Engineer: A phenylalanine lies amid the mostly helical site on our target, a plasmid mobilization protein from Burkholderiaceae.

Target sequence: MAKQRTADGQKEPLTRRINARLTEAEHALIEEKRAAAGMNASEFFRECVLTNRTQIVARPQASGDRKHLLYAVNKVGNNLNQLAHAVNTAHRTERVSEATYLSVLDHLRWFQQYLKGMVDRVD

Starting minibinder: MSEEEKEQYKHKKRFEAMVKSFKKKVKKLKEEGSDENNKQQVKIYKLMIKIAKGEIKIPNILLS

Predicted structure:
């Protein structure tokens, strides 16, 4: 009984798909590398990802406080989007004065700037 | 203590003052009536209150 078989071992069908969206520049670079390697897309992906040639560094796991922080940040961001829609609708339908509209836009910019500053400090 | 912590505290106090000011504005708008213009302004100020409160919450999480 052989301890190890040759490359003619059991062949499993390829039944699963992985999809990814790329910029045009990323797509062009990947296609260049794939073609230079003489592989089809499936072969190239499997060779790059499943071998020891590529090192994947895991993203740091979020702590409970980090998850709570990200939720709070996302909630503020959603409310900023709602504010932008509400003030633009009120302006378009002449439900607010120009002075109020400009004041709200100023607050919107300030809220966005501060939130971005806080997010950048966390990273 | 740190310069970063001092800056965050100043912003928190500023947002707290905004919330107080916006709440007064909402109260006055509701007292002036419920026409469509006042309803839209109330909605806008309530959203700004939500945002300011949310931004206050972020520094509290970082400092806890």
């Amino acid at each position: 009984m052989a301890k190890q078989r040759t490359a003619d071992g059991q062949k499993e069908p390829l039944t699963r798909r992985i999809n990814a969206r790329l910029t045009e520049a990323e797509h062009a670079l990947i296609e260049e590398k794939r073609a230079a390697a003489g592989m089809n897309a499936s072969e190239f992906f499997r060779e790059c990802v499943l071998t020891n040639r590529t090192q994947i560094v895991a993203r740091p796991q979020a702590s409970g406080d980090r998850k709570h922080l990200l939720y709070a940040v996302n909630k503020v961001g959603n409310n900023l989007n709602q504010l932008a829609h509400a003030v633009n609708t009120a302006h378009r339908t002449e439900r607010v004065s120009e002075a109020t509209y400009l004041s709200v836009l100023d607050h919107l910019r300030w809220f966005q700037q501060y939130l971005k500053g806080m997010v950048d400090r966390v990273d | 203590m740190s310069e970063e912590e001092k800056e965050q505290y100043k912003h928190k106090k500023r947002f707290e003052a905004m919330v107080k000011s916006f709440k007064k504005k909402v109260k006055k708008l509701k007292e002036e009536g419920s026409d469509e213009n006042n309803k839209q302004q109330v909605k806008i100020y309530k959203l700004m209150i939500k945002i300011a409160k949310g931004e206050i919450k972020i520094p509290n999480i970082l400092l806890s």

How do they meet?

Analyst: That phenylalanine is the target's F111, and both binder helices reach it. The complexes are models, so every binding outcome is a prediction too. Residues we number up to 64 are the binder's, and higher ones are the target's. Each mutant is compared with the parent, the best design so far.

Engineer: In helix 2, M48 touches L83, V104, H107 and F111, while E55 touches V76, Y114 and L115. Does M48F+E55Y gain or lose affinity?

Analyst: It loses a great deal of predicted affinity. F48 keeps methionine's partners, and Y55 adds F111, hydrogen bonding to its backbone, but the binder's E4, F22 and I44 lose contacts. The added bulk may shift the helices.

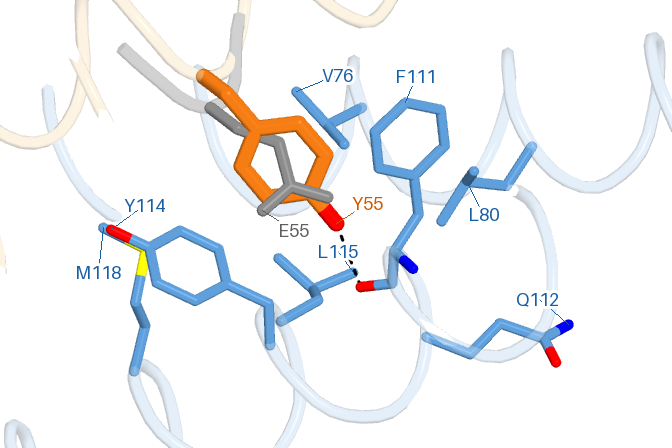
E55Y near V76, F111, Y114 and L115, with the old side chain gray, the new one orange and target residues blue. Each close-up shows one of several predicted models, with close polar atoms joined by dashes; the discussion ignores those that don't recur across predictions.

Engineer: On the same helix, L47 lies against Q82 and L83, and I51 against N79, L80, L83 and F111. Is L47F+I51L favourable?

Analyst: No, it is predicted to be highly unfavourable. The mutant has no reliable placement on the target, and either mutation could be responsible.

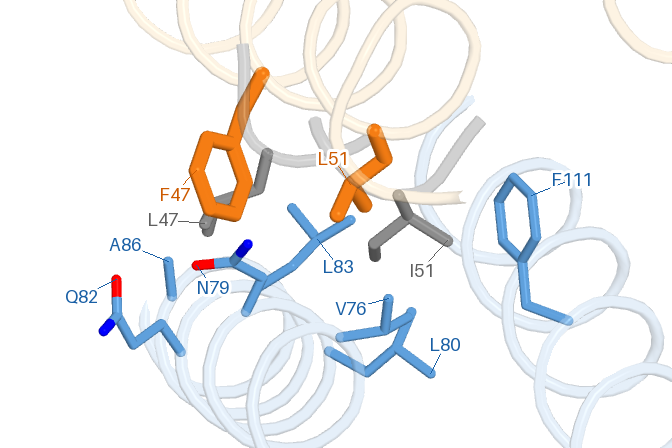
L47F+I51L beside N79, L80, Q82, L83 and F111.

Engineer: E7 in helix 1 has no steady partner, and E36 in helix 2 touches R95. Verdict on E7W+E36Q?

Analyst: Strongly detrimental in the model, although W7 reaches Y114, M118 and R121, and Q36 still meets R95. Contacts don't explain this, but removing negative charges near target arginines might.

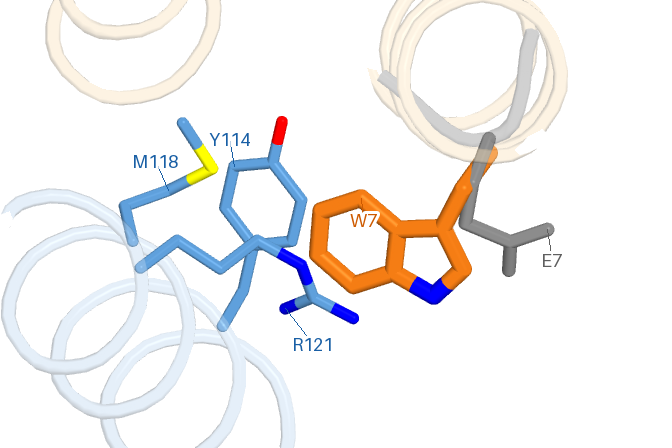
E7W by Y114, M118 and R121.

Engineer: In helix 2, Q40 rests on R95 and A52 on F111. Does Q40L+A52L help or hurt?

Analyst: It hurts predicted binding badly, leaving the arrangement uncertain. Leucine could crowd position 52 or remove a useful polar group at 40.

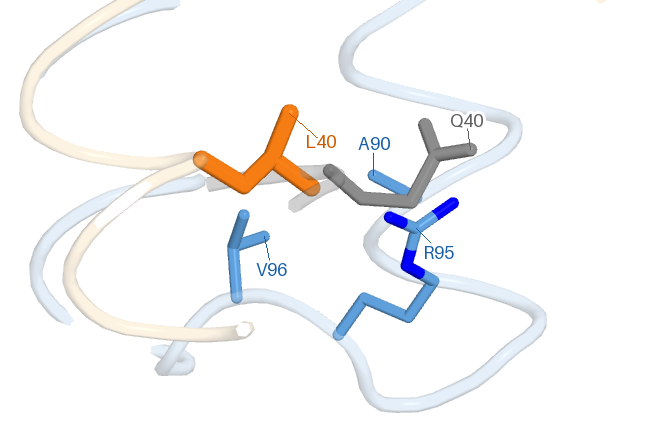
Q40L near A90, R95 and V96.

Engineer: H11 in helix 1 touches Y114, and I51 sits by L80, L83 and F111. What happens to affinity with H11W+I51H?

Analyst: Predicted affinity falls. W11 adds W110 and Q113, and H51 hydrogen bonds to H107 but leaves L83. The binder's F15, M18 and I44 also lose contacts, so the new interactions may come at the expense of nonpolar packing.

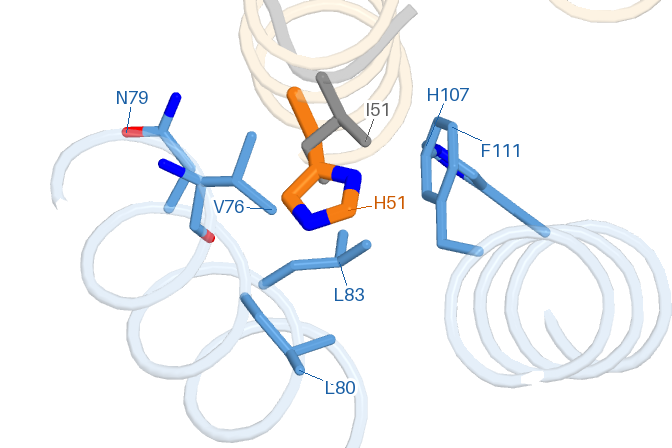
I51H among N79, L80, L83, H107 and F111.

Engineer: F22 in helix 1 meets H107, and K50 in helix 2 meets N79. Is F22Y+K50F a favourable change?

Analyst: It is computed to be very unfavourable, with no trustworthy complex. Phenylalanine may be a poor neighbour for polar N79, but this pair can't establish that.

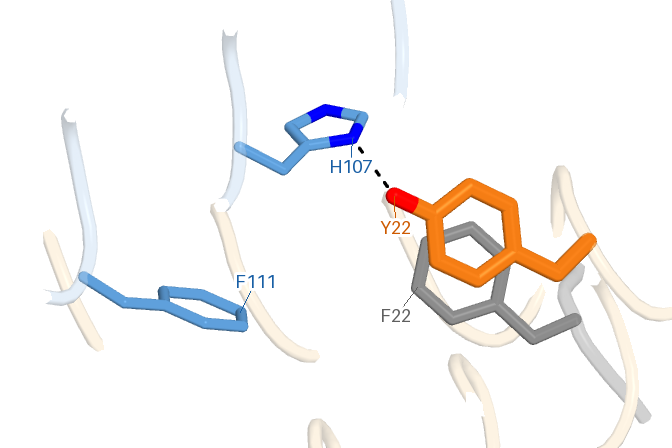
F22Y beside H107 and F111.

Engineer: Back to L47, against Q82 and L83. Your verdict on L47I alone?

Analyst: Severely detrimental, by prediction. I47 keeps both partners, yet E4 loses its salt bridge to R121 and M48 loses F111. Isoleucine branches closer to the backbone, which may disturb how the helix sits.

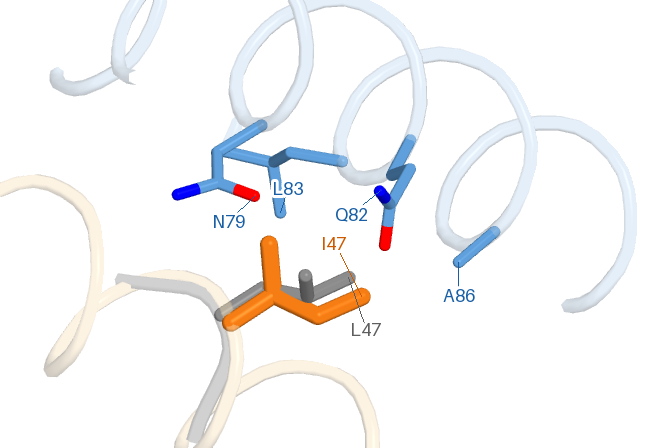
L47I next to Q82 and L83.

Engineer: N37, early in helix 2, touches R95 in a target loop. Does N37H hurt or help?

Analyst: It is expected to hurt greatly, and the binder's position becomes unclear. A small amide may suit that arginine better than a ring does.

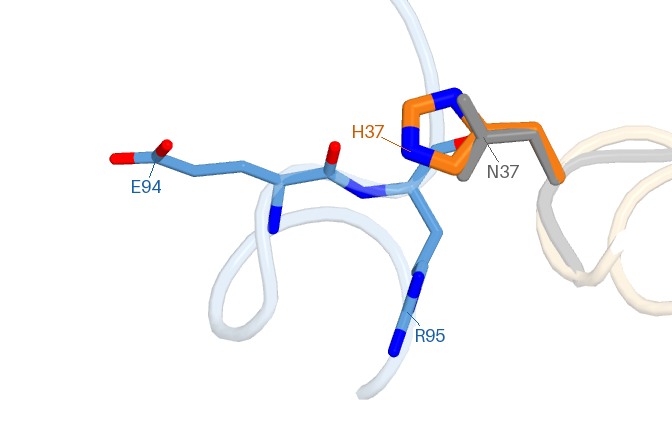
N37H near E94 and R95, overlaid on the earlier design's pose.

Engineer: I61, late in helix 2, contacts L69. Is affinity gained or lost with I61T?

Analyst: Much is lost in the prediction, which finds no dependable binding geometry. Threonine is smaller and more polar, so L69 probably needs a greasier partner.

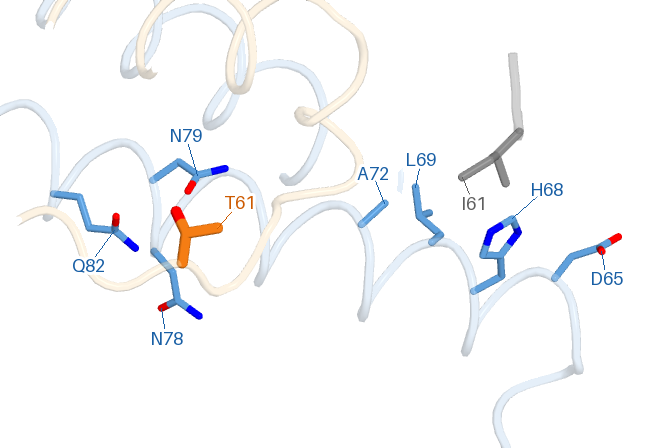
I61T near H68, L69 and A72, overlaid on the earlier design's pose.

Engineer: With E36 on R95 and I61 on L69, would E36D+I61L be favourable?

Analyst: It is predicted to be neutral. The shorter D36 only grazes R95, while L61 covers L69 and H68. Retaining the charge at one position and the hydrocarbon at the other may be enough.

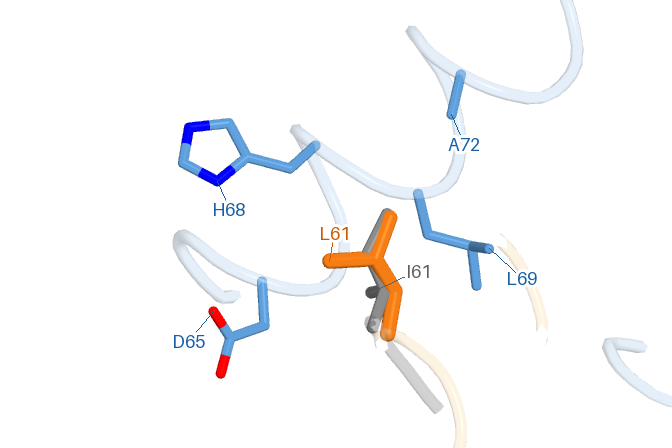
I61L beside H68, L69 and A72.

Engineer: E55 lies among V76, Y114 and L115. What's the verdict on E55L?

Analyst: Beneficial in the model, so this becomes the parent. L55 keeps those partners and adds F111. Leucine likely suits this hydrophobic patch because it avoids the cost of stripping water from a charge.

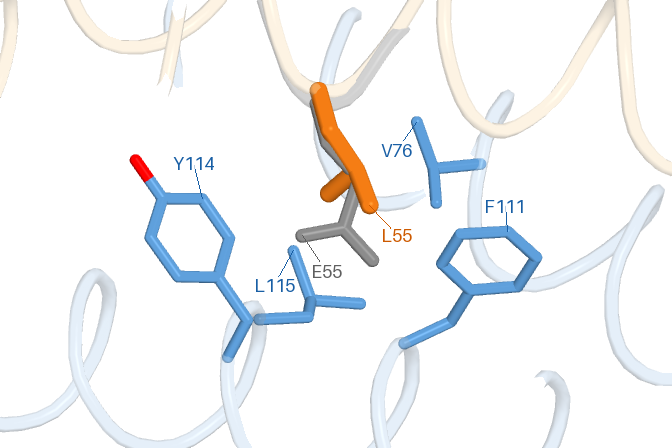
E55L among V76, F111, Y114 and L115.

Engineer: K57 in helix 2 has no lasting target contact. Does K57E help or hurt?

Analyst: Neither, the prediction says. E57 finds no steady partner either, which probably explains why reversing the charge matters so little.

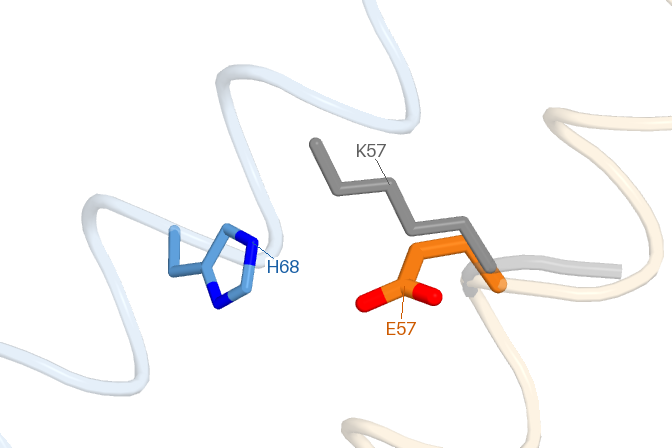
K57E near H68.

Engineer: In this parent, A52 no longer touches the target consistently. Does A52S change affinity?

Analyst: Predicted affinity is conserved. S52 brushes F111, and the binder's K43 picks up A86. Serine is presumably small enough to fit.

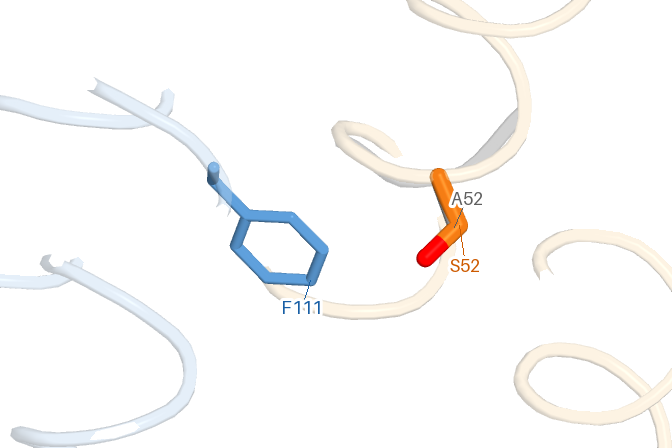
A52S beside F111.

Engineer: Neither S34, in the binder's loop, nor K57 has a steady partner. Is S34D+K57E favourable?

Analyst: Neither favourable nor harmful, as modelled. D34 stays clear and E57 just skims H68, so both seem peripheral.

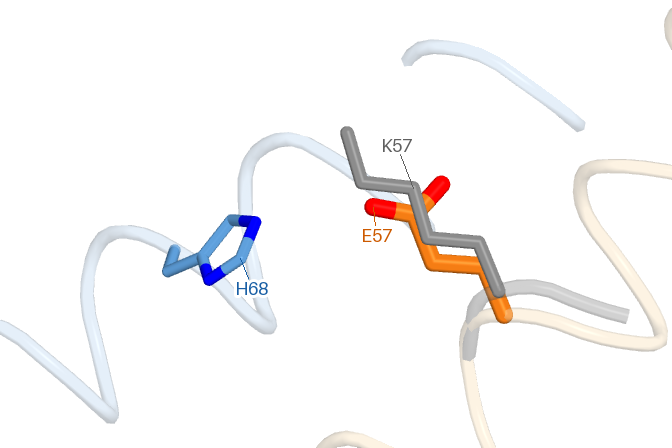
K57E with the target's H68.

Engineer: In helix 1, M18 touches H107, W110 and F111, and F22 touches H107. Verdict on M18L+F22Y?

Analyst: Neutral, by prediction. L18 keeps W110 and F111, and Y22 lightly meets H107 and F111. Tyrosine is tolerated here, which casts suspicion on K50F in the earlier pair, though the background differs.

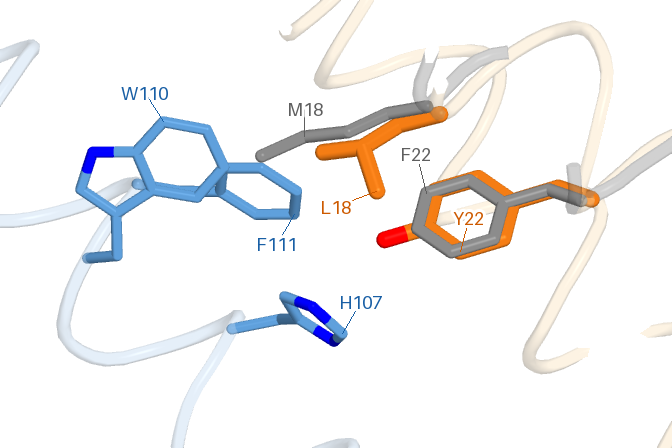
M18L+F22Y against H107, W110 and F111.

Engineer: M48 spans L83, V104, H107 and F111, and I61 now meets H68 and L69. Does M48A+I61W hurt or help?

Analyst: It hurts modelled binding. W61 adds A72, but A48 hardly reaches L83 and F111. A gap at the centre is a plausible cause, although the tryptophan may share the blame.

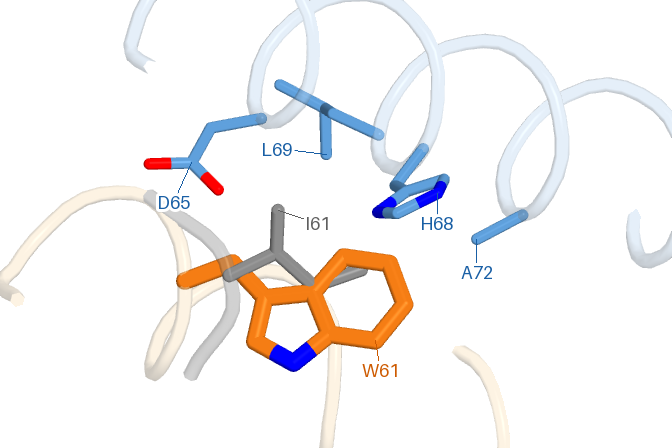
I61W beside H68, L69 and A72.

Engineer: Take M48 alone, with those same partners. Does M48K gain or lose affinity?

Analyst: It loses predicted affinity. K48 keeps L83 and V104 and hydrogen bonds to H107, but gives up F111, while M18 loses H107 and W110. The bond probably can't repay burying a charge. Across the substitutions here, methionine's flexible, nonpolar chain seems the best fit.

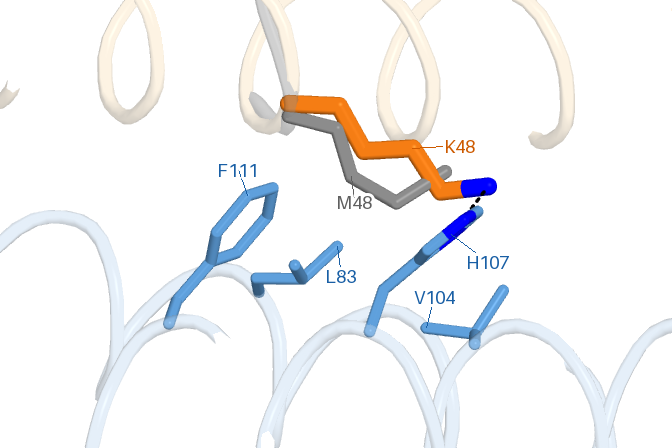
M48K among L83, V104, H107 and F111.

Engineer: H11 in helix 1 rests on Y114, and P59 in helix 2 on M118. Is H11D+P59I favourable?

Analyst: Yes, it is predicted to be favourable and becomes the parent, keeping E55L. D11 hydrogen bonds to Y114, I59 lies against that ring, and the binder's I58 gains L69. Polar and nonpolar contacts may together secure the tyrosine, but neither mutation can be credited alone.

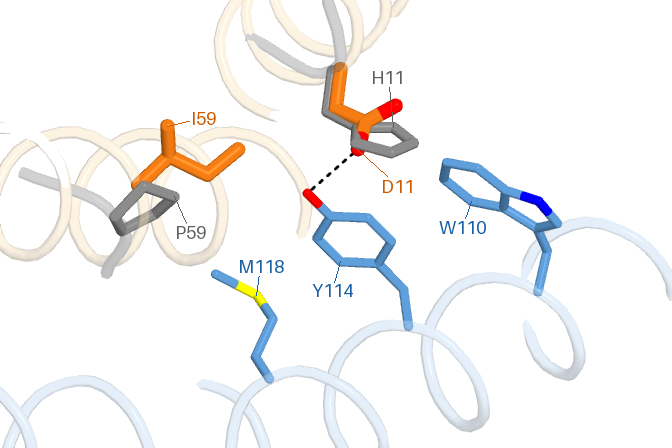
H11D+P59I around W110, Y114 and M118.

Engineer: Q8 in helix 1 only brushes R121. Your verdict on Q8L?

Analyst: Neutral in the prediction, so the parent stands. L8 skims Y114, M118 and R121, while I59 loses Y114. Such glancing contacts probably add little.

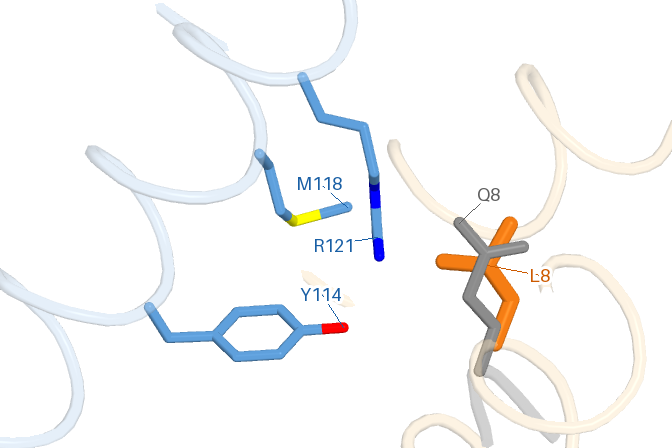
Q8L near Y114, M118 and R121.

Engineer: Which design is best overall?

Analyst: H11D+E55L+P59I, which has a confidently modelled interface and is predicted to bind far better than the start.

Final sequence: MSEEEKEQYKDKKRFEAMVKSFKKKVKKLKEEGSDENNKQQVKIYKLMIKIAKGLIKIINILLS

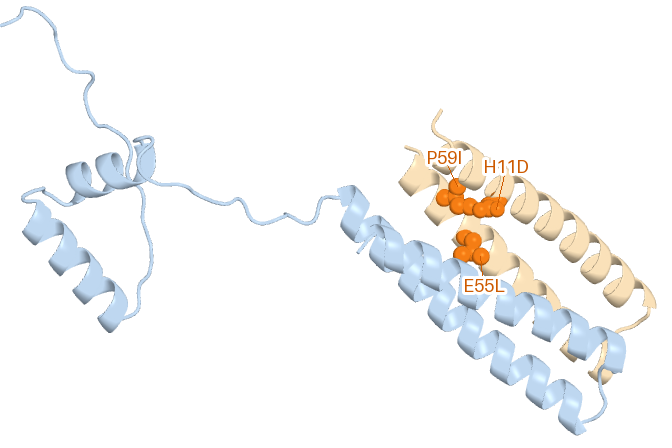
The final complex, with the target pale blue, the binder pale orange and the changed side chains as orange spheres.

Engineer: So what does this target want from a binder?

Analyst: The predictions favour a well-fitted hydrophobic stripe along helix 2. I44, L47, M48 and I51 cover the region around L83, V104 and F111, with leucine preferred at 47 and methionine at 48. Position 55 does better with leucine than glutamate, and I58 and an aliphatic residue at 61 extend the stripe to L69. From helix 1, F15 and M18 add cover over F111.

At the edges they favour polar partners: E36, N37, Q40 and Q41 around the R95 loop, and E4 opposite R121. Y114 suits the combination of D11 and I59. Positions 8, 34 and 57 appear forgiving, and 52 accepts serine.

They disfavour charge at 48, early branching at 47, histidine at 37 and threonine at 61. Extra aromatic bulk also calls for caution, since every mutant adding tryptophan or phenylalanine is predicted to bind worse, though each carries another mutation as well.